The target is a carrier domain-containing protein from Pseudomonas.

Target sequence: MSGFMSDDLECQVIQVLSGYLRVDRRTIKSDSRLVEDLCVDSVGVVEIVISINEAFGIDLPDADVTAWRTVGDICCLVRKCKWG

Starting binder sequence: NNNPAYPGSLSGRELRELLRRLARRVRRAGLEPSADQMERYFVLAVLTEAAMQGRPVDEEHPVVQRIRRLIRSLRGRSPREILDRLEAWVRAQ

This is the structural model for those sequences.
């Protein structure tokens, strides 16, 4: 079992995203852009926030969510909220 | 995206469609959000839509403030009643 590497967090975020988008997890990368590559709209962002907050037991700050551009931005914010 | 608007504003049609989509999604998911959660979700959707359209994200925008005031006035009501009132309000805009 791997330790506390960031891969586990990223995998979990990608799992949530793949469930919402109904796409293969392998198509989602950290540098994937939410709008241009994954076709996420504003309602989709809200649903992702709800799913992430539930899955990780956290409360993402809304101001930072509006700045999301990539999957990596989501991972970064989740990591900050878990460890901050 | 397809409609450059004033800084900090969405067109009435865009707003109505956004709020209807979110309300439908909340109903379909069987979610029972509190009024405070509902306020967060609807405000977040509006601000995120503005950001995606390249418009300024303005938490003090009159539309955002109206959404907050409406939802806060419905504290204690059922989630379904809050959604019904939001949809009625949107229709009147």
């Amino acid at each position: 079992m791997s330790g506390f590497m960031s891969d586990d967090l990223e995998c979990q975020v990608i799992q949530v995203l793949s469930g919402y988008l109904r796409v293969d997890r392998r198509t989602i990368k950290s540098d994937s852009r939410l709008v241009e590559d994954l076709c996420v709209d504003s309602v989709g962002v809200v649903e992702i926030v709800i799913s992430i907050n539930e899955a990780f037991g956290i409360d993402l700050p809304d101001a930072d969510v509006t700045a999301w551009r990539t999957v990596g931005d989501i991972c970064c914010l989740v990591r900050k909220c878990k460890w901050g | 995206n397809n409609n450059p608007a004033y800084p900090g504003s969405l067109s009435g049609r865009e707003l109505r469609e956004l709020l209807r989509r979110l309300a439908r999604r909340v109903r379909r998911a069987g979610l029972e959000p509190s009024a405070d959660q509902m306020e967060r979700y609807f405000v977040l959707a509006v601000l995120t839509e503005a950001a995606m359209q390249g418009r300024p994200v303005d938490e003090e925008h009159p539309v955002v403030q109206r959404i907050r005031r409406l939802i806060r006035s419905l504290r204690g009501r059922s989630p379904r009643e809050i959604l019904d009132r939001l949809e009625a309000w949107v229709r009147a805009q």

All structures and binding outcomes described here are a model's predictions, and none has been measured.

Trial 1 makes the mutations M52→R and R55→L in the starting binder, our initial reference. M52, on helix 2, rests against target V35, D41 and S42, while loop residue R55 has no lasting target contact. Predicted affinity is essentially unchanged, so the reference stays. R52 only grazes target V35, V40 and S42, L55 finds no partner, and binder E49 gains a backbone hydrogen bond with S42. That bond may offset the looser packing.

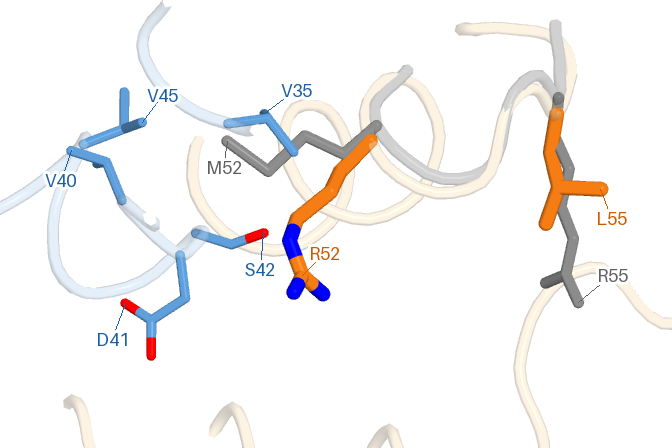
M52→R and R55→L with target V35, V40, D41 and S42, showing old side chains in gray, new ones in orange and target residues in blue. Here and below, any dashes link polar atoms that lie close in one sampled model; only those that persist from model to model count as bonds in the text.

Trial 2 tries E49→Q on helix 2, where the glutamate touches target S42 and hydrogen-bonds to it. The mutation is predicted to be tolerated, without benefit, and is not kept. Glutamine preserves both interactions, which suggests that this contact does not need a negative charge.

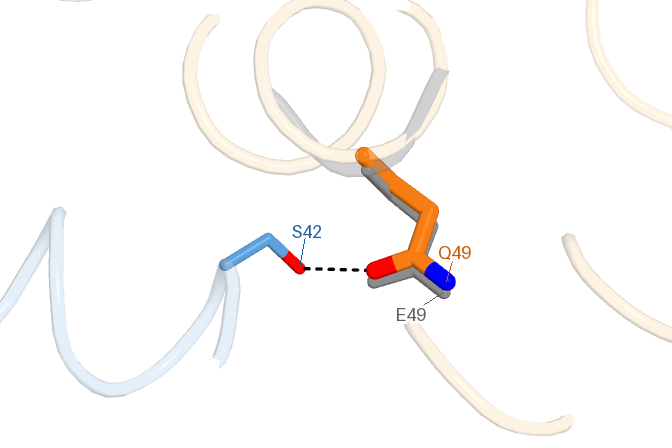
E49→Q beside target S42.

Trial 3 combines R20→L on helix 1 with Y41→R on helix 2. R20 makes no consistent target contact, whereas Y41 lies against target V46 and I50. Predicted binding is far stronger, and both mutations enter the reference. L20 stays out of the interface, R41 covers the same two residues, and binder A51 now meets target T66. Arginine may suit a hydrophobic patch on an acidic surface, offering a nonpolar stem and a positive tip. Still, the contacts hardly explain so large a gain, and neither mutation can be credited alone.

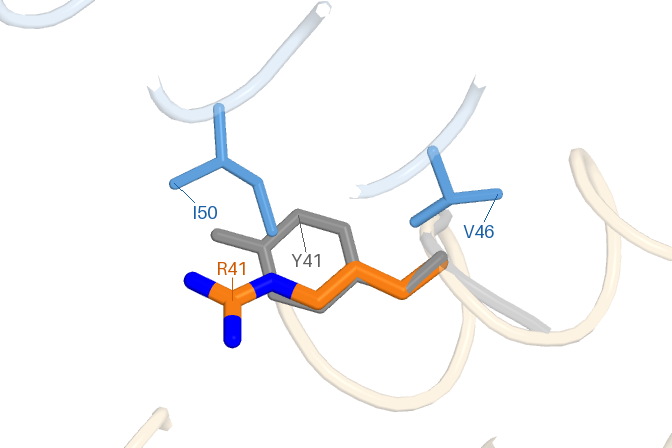
Y41→R with target V46 and I50.

Trial 4 introduces R40→Y and L44→Y on helix 2. R40 forms salt bridges with target D59 and D62 and a hydrogen bond to the L60 backbone; L44 nestles among target V46, D62 and V65. The calculation strongly disfavors the pair, and it is dropped. Y40 holds no stable contact, and Y44 touches target V46, V49 and D62. Salt bridges elsewhere rearrange, and binder M52 leaves target V35. Losing the arginine's polar network is a likely cost, though the bulkier ring at 44 may contribute.

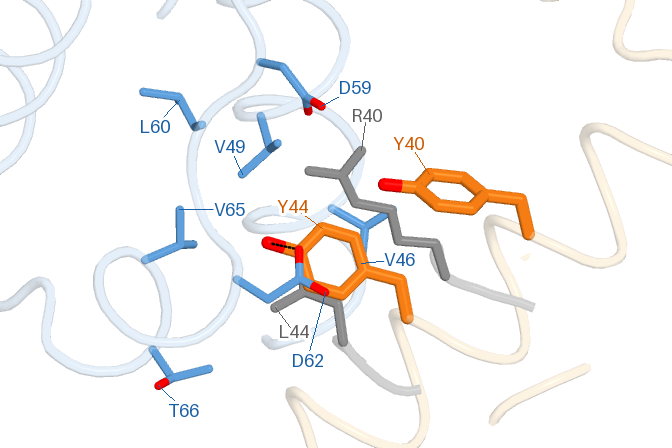
R40→Y and L44→Y with target V46, V49, D59, L60, D62 and V65.

Trial 5 pairs R21→N with R41→T. On helix 1, R21 makes a salt bridge with target D41 and leans on V43; binder R41 spans target V46 and I50. Predicted affinity is much lower, so the reference stands. N21 just brushes V43, and T41 reaches only V46. Threonine may be too short to cover the patch, but this trial cannot separate that from the change at 21.

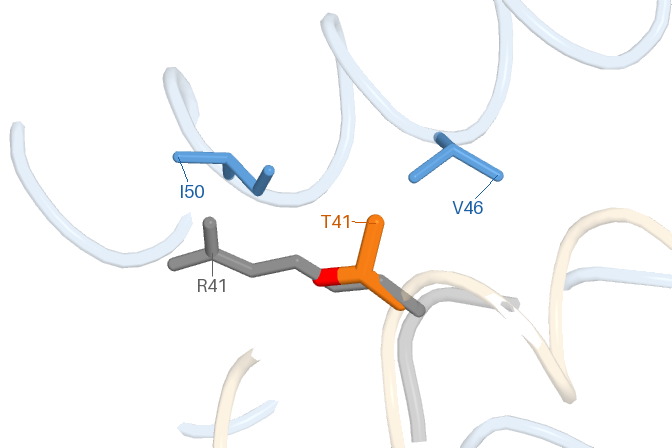
R41→T with target V46 and I50.

Trial 6 makes L18→V on helix 1 and T48→Y on helix 2. L18 skims target S42 and V43, and T48 sits against target S42 and V45. Predicted binding is about the same, and neither is retained. V18 remains peripheral. Y48 keeps the threonine's contacts, reaches target T66 and hydrogen-bonds to the W68 backbone, while binder A51 loses T66. Gains and losses may cancel.

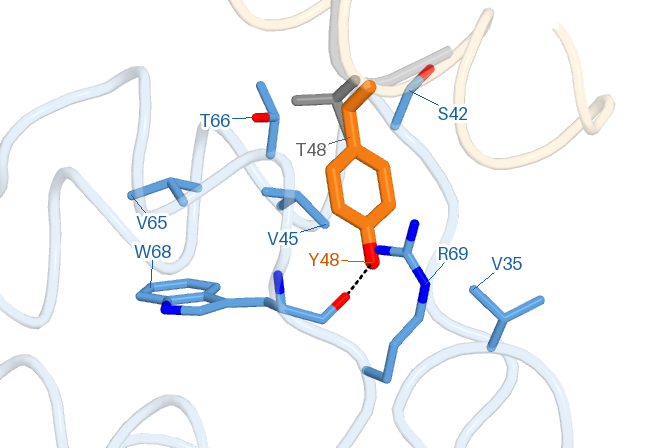
T48→Y with target S42, V45, T66 and W68.

In trial 7, M52→V replaces the methionine lying across target V35, D41 and S42. The change is computed to be unfavorable and is discarded. Valine retains only V35, and binder A51 parts from target T66. A short, branched side chain probably cannot follow this surface as flexible methionine does.

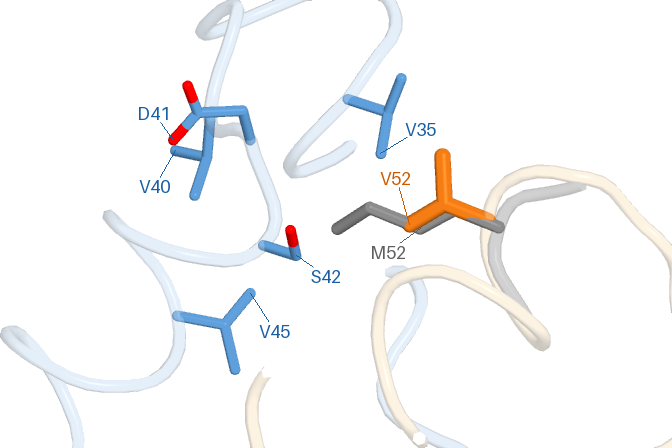
M52→V with target V35, D41 and S42.

Trial 8 combines R25→L on helix 1 with V57→P in a loop. R25 lies along target E47 and forms a salt bridge with it, and V57 touches target T66. Predicted binding is weaker, leaving the reference as it is. L25 still meets E47 but cannot pair with its charge, and P57 scarcely reaches T66. Either loss could outweigh a new contact between binder L22 and target V46.

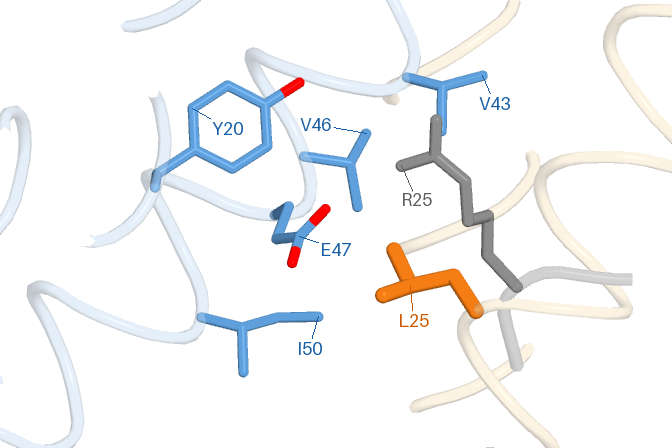
R25→L with target E47 and nearby Y20, V43, V46 and I50.

Trial 9 tests R21→K and L44→R. R21 engages target D41 and V43, and L44 contacts target V46, D62 and V65. Together they are predicted to be very damaging, and are set aside. K21 preserves the arginine's interactions. R44 touches target V46 and V49 and forms a salt bridge with D62, but gives up V65. Binder E59 also comes close to the like-charged target D62, and binder V57 loses target T66. Suspicion falls on placing a charge among valines, although that mutation is not isolated.

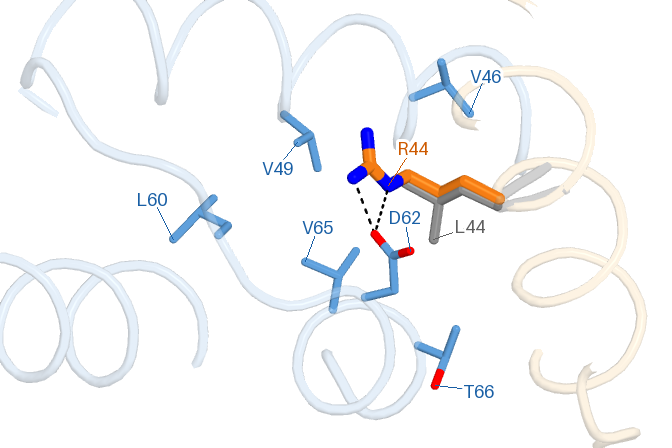
L44→R with target V46, V49, D62 and V65.

Trial 10 makes L44→K alone, again replacing the leucine between target V46, D62 and V65. Predicted affinity is far lower, and leucine stays. The binder shifts its pose, with K44 bonding to target D59, D62 and the L60 backbone. Binder R40 loses its links to D59 and L60, and binder L22 leaves target V43, though some contacts form elsewhere. Lysine appears to abandon the hydrophobic patch and compete for R40's partners, so new salt bridges need not be a net gain.

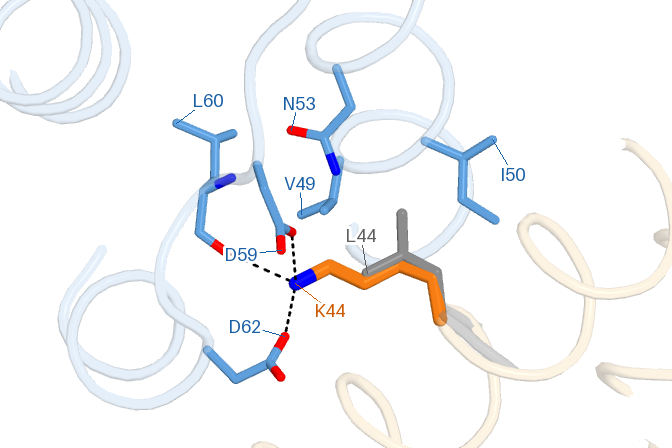
L44→K with target D59, L60 and D62, the old binder overlaid on the new pose.

Trial 11 applies M52→R by itself to the methionine that contacts target V35, D41 and S42. The calculation shows no clear preference, so methionine remains. R52 rests on V35. Target S42 gains contact with binder L18 and trades packing with binder E49 for a backbone hydrogen bond, while binder A51 loses target T66. Since valine also kept only V35, these adjustments around S42 may be why arginine is better tolerated.

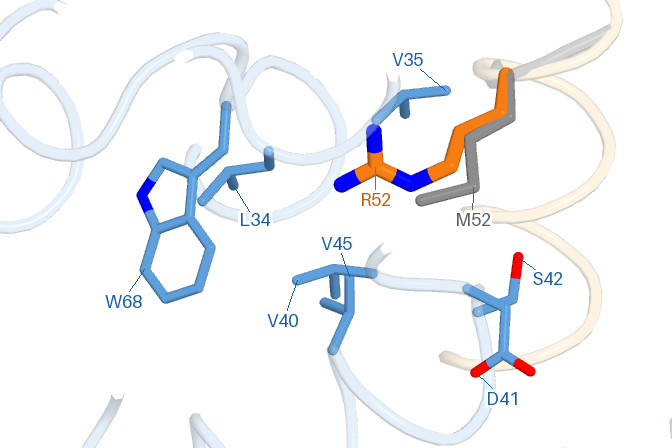
M52→R with target V35, D41 and S42.

Trial 12 brings together R41→Y and L44→Y. R41 covers target V46 and I50, next to L44 on target V46, D62 and V65. The pair is computed to be highly unfavorable and is not adopted. Y41 adds contact with target V49 and a hydrogen bond to N53. Y44 touches target V65 and hydrogen-bonds to the backbone of P61 and D62, but leaves V46, and binder R40 loses its bond to target L60. The added hydrogen bonds apparently cannot repay the loss of leucine's fit, R41's charge, or both.

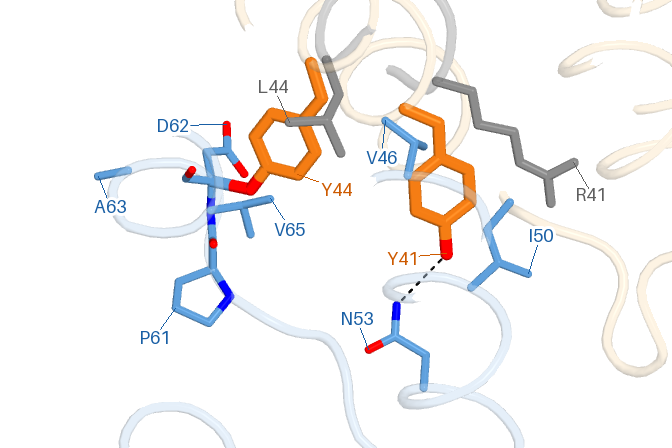
R41→Y and L44→Y with target V46, I50, N53, P61, D62 and V65.

Trial 13 makes L22→I on helix 1, where leucine presses against target V43. Predicted binding is weaker, so L22 is retained. Isoleucine makes only glancing contact with V43. The two side chains are the same size, so branching closer to the backbone probably spoils the fit.

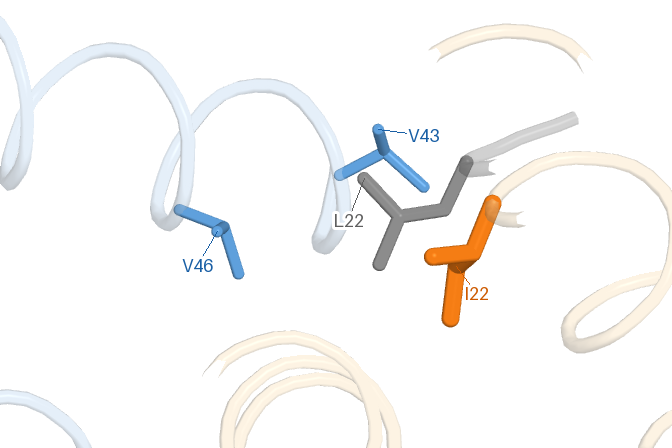
L22→I with target V43 and V46.

Trial 14 examines R21→N alone, replacing the arginine that pairs with target D41 and touches V43. Predicted affinity is higher, and this variant becomes the reference. N21 keeps the V43 contact, and binder R25 takes over the salt bridge to D41. Binder L31 gains target I50, while binder L47 replaces A51 and V57 against target T66. The smaller residue may let neighboring side chains settle more favorably. This also points to R41→T as the likely liability in trial 5.

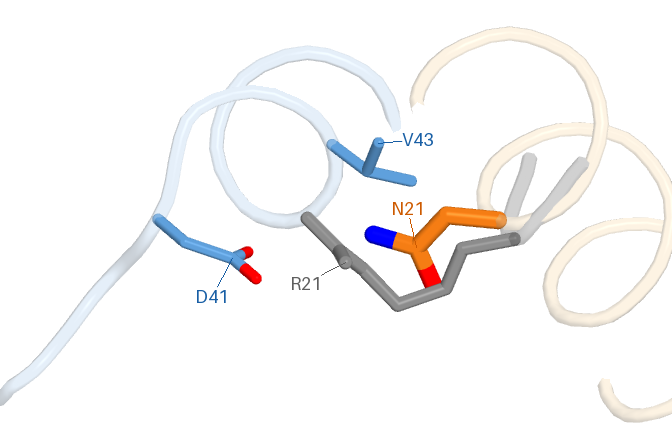
R21→N with target D41 and V43.

Trial 15 tries R41→L at the arginine lying over target V46 and I50. The mutation is disfavored by the calculation and is left out. Leucine touches both residues, but binder L31, R40 and L47 lose packing against target I50, D62 and T66, respectively, while binder A51 regains T66. Covering the patch seems insufficient, and arginine's length or charge probably matters too.

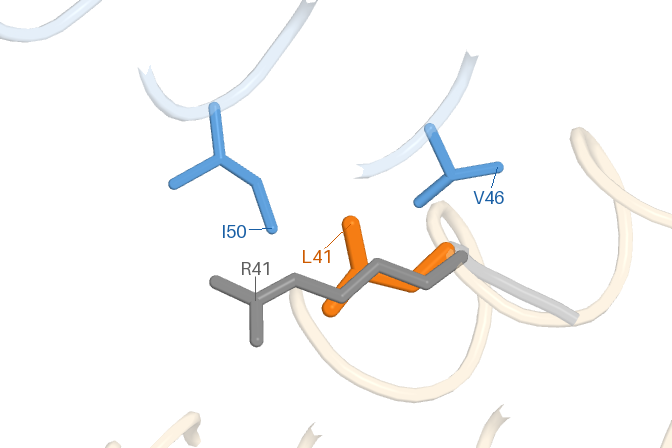
R41→L with target V46 and I50.

Trial 16 makes T48→Y alone, at the threonine resting on target S42 and V45. Predicted affinity is lower, and the reference is unchanged. Tyrosine again adds target T66 and a hydrogen bond to the W68 backbone. Despite other gains, binder R25 loses its salt bridge to target D41, and binder L31 and R40 lose packing on target I50 and D62. The first two of these contacts arrived with R21→N, which may explain why the ring was tolerated in trial 6, although L18→V accompanied it there.

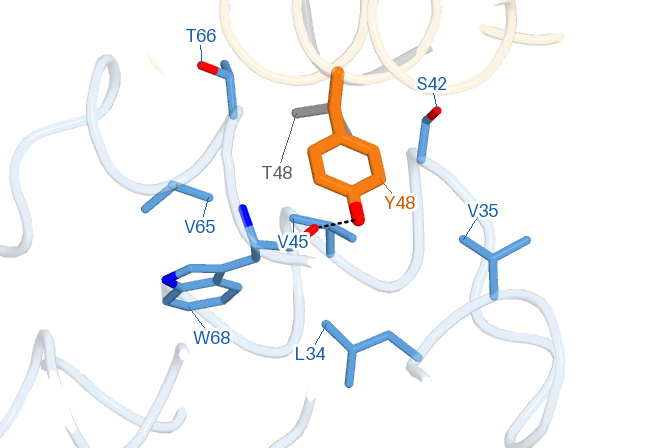
T48→Y with target S42, V45, T66 and W68.

The best design of the series is that of trial 14, carrying R20→L, R21→N and Y41→R, with far stronger predicted binding than the start.

Final binder sequence: NNNPAYPGSLSGRELRELLLNLARRVRRAGLEPSADQMERRFVLAVLTEAAMQGRPVDEEHPVVQRIRRLIRSLRGRSPREILDRLEAWVRAQ

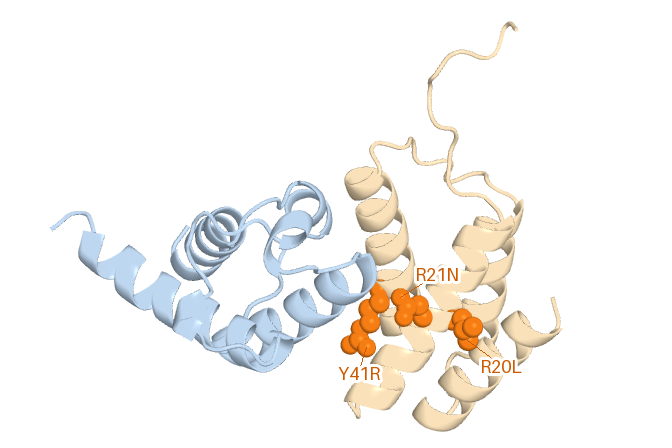
The final complex, with the target in pale blue, the binder in pale orange and side chains that differ from the start as orange spheres.

Against this target, the predictions favor a binder that covers the hydrophobic surface of V43, V46, I50 and V65 while pairing arginines with the surrounding acidic residues. On binder helix 2, that means leucine at 44, arginine at 40 facing target D59 and D62, and arginine at 41 lying across target V46 and I50. A compact threonine suits binder position 48, either glutamate or glutamine serves at 49, and a long side chain such as methionine or arginine is preferred to valine at 52. On helix 1, the calculation favors asparagine at 21 and leucine at 22 against target V43, with arginine at 25 bridging target D41 and E47.

The predictions argue most consistently against charged or aromatic replacements at binder position 44, and also against shortening 41 or putting isoleucine at 22. They give little reward to an added hydrogen bond or salt bridge that displaces interactions already in place.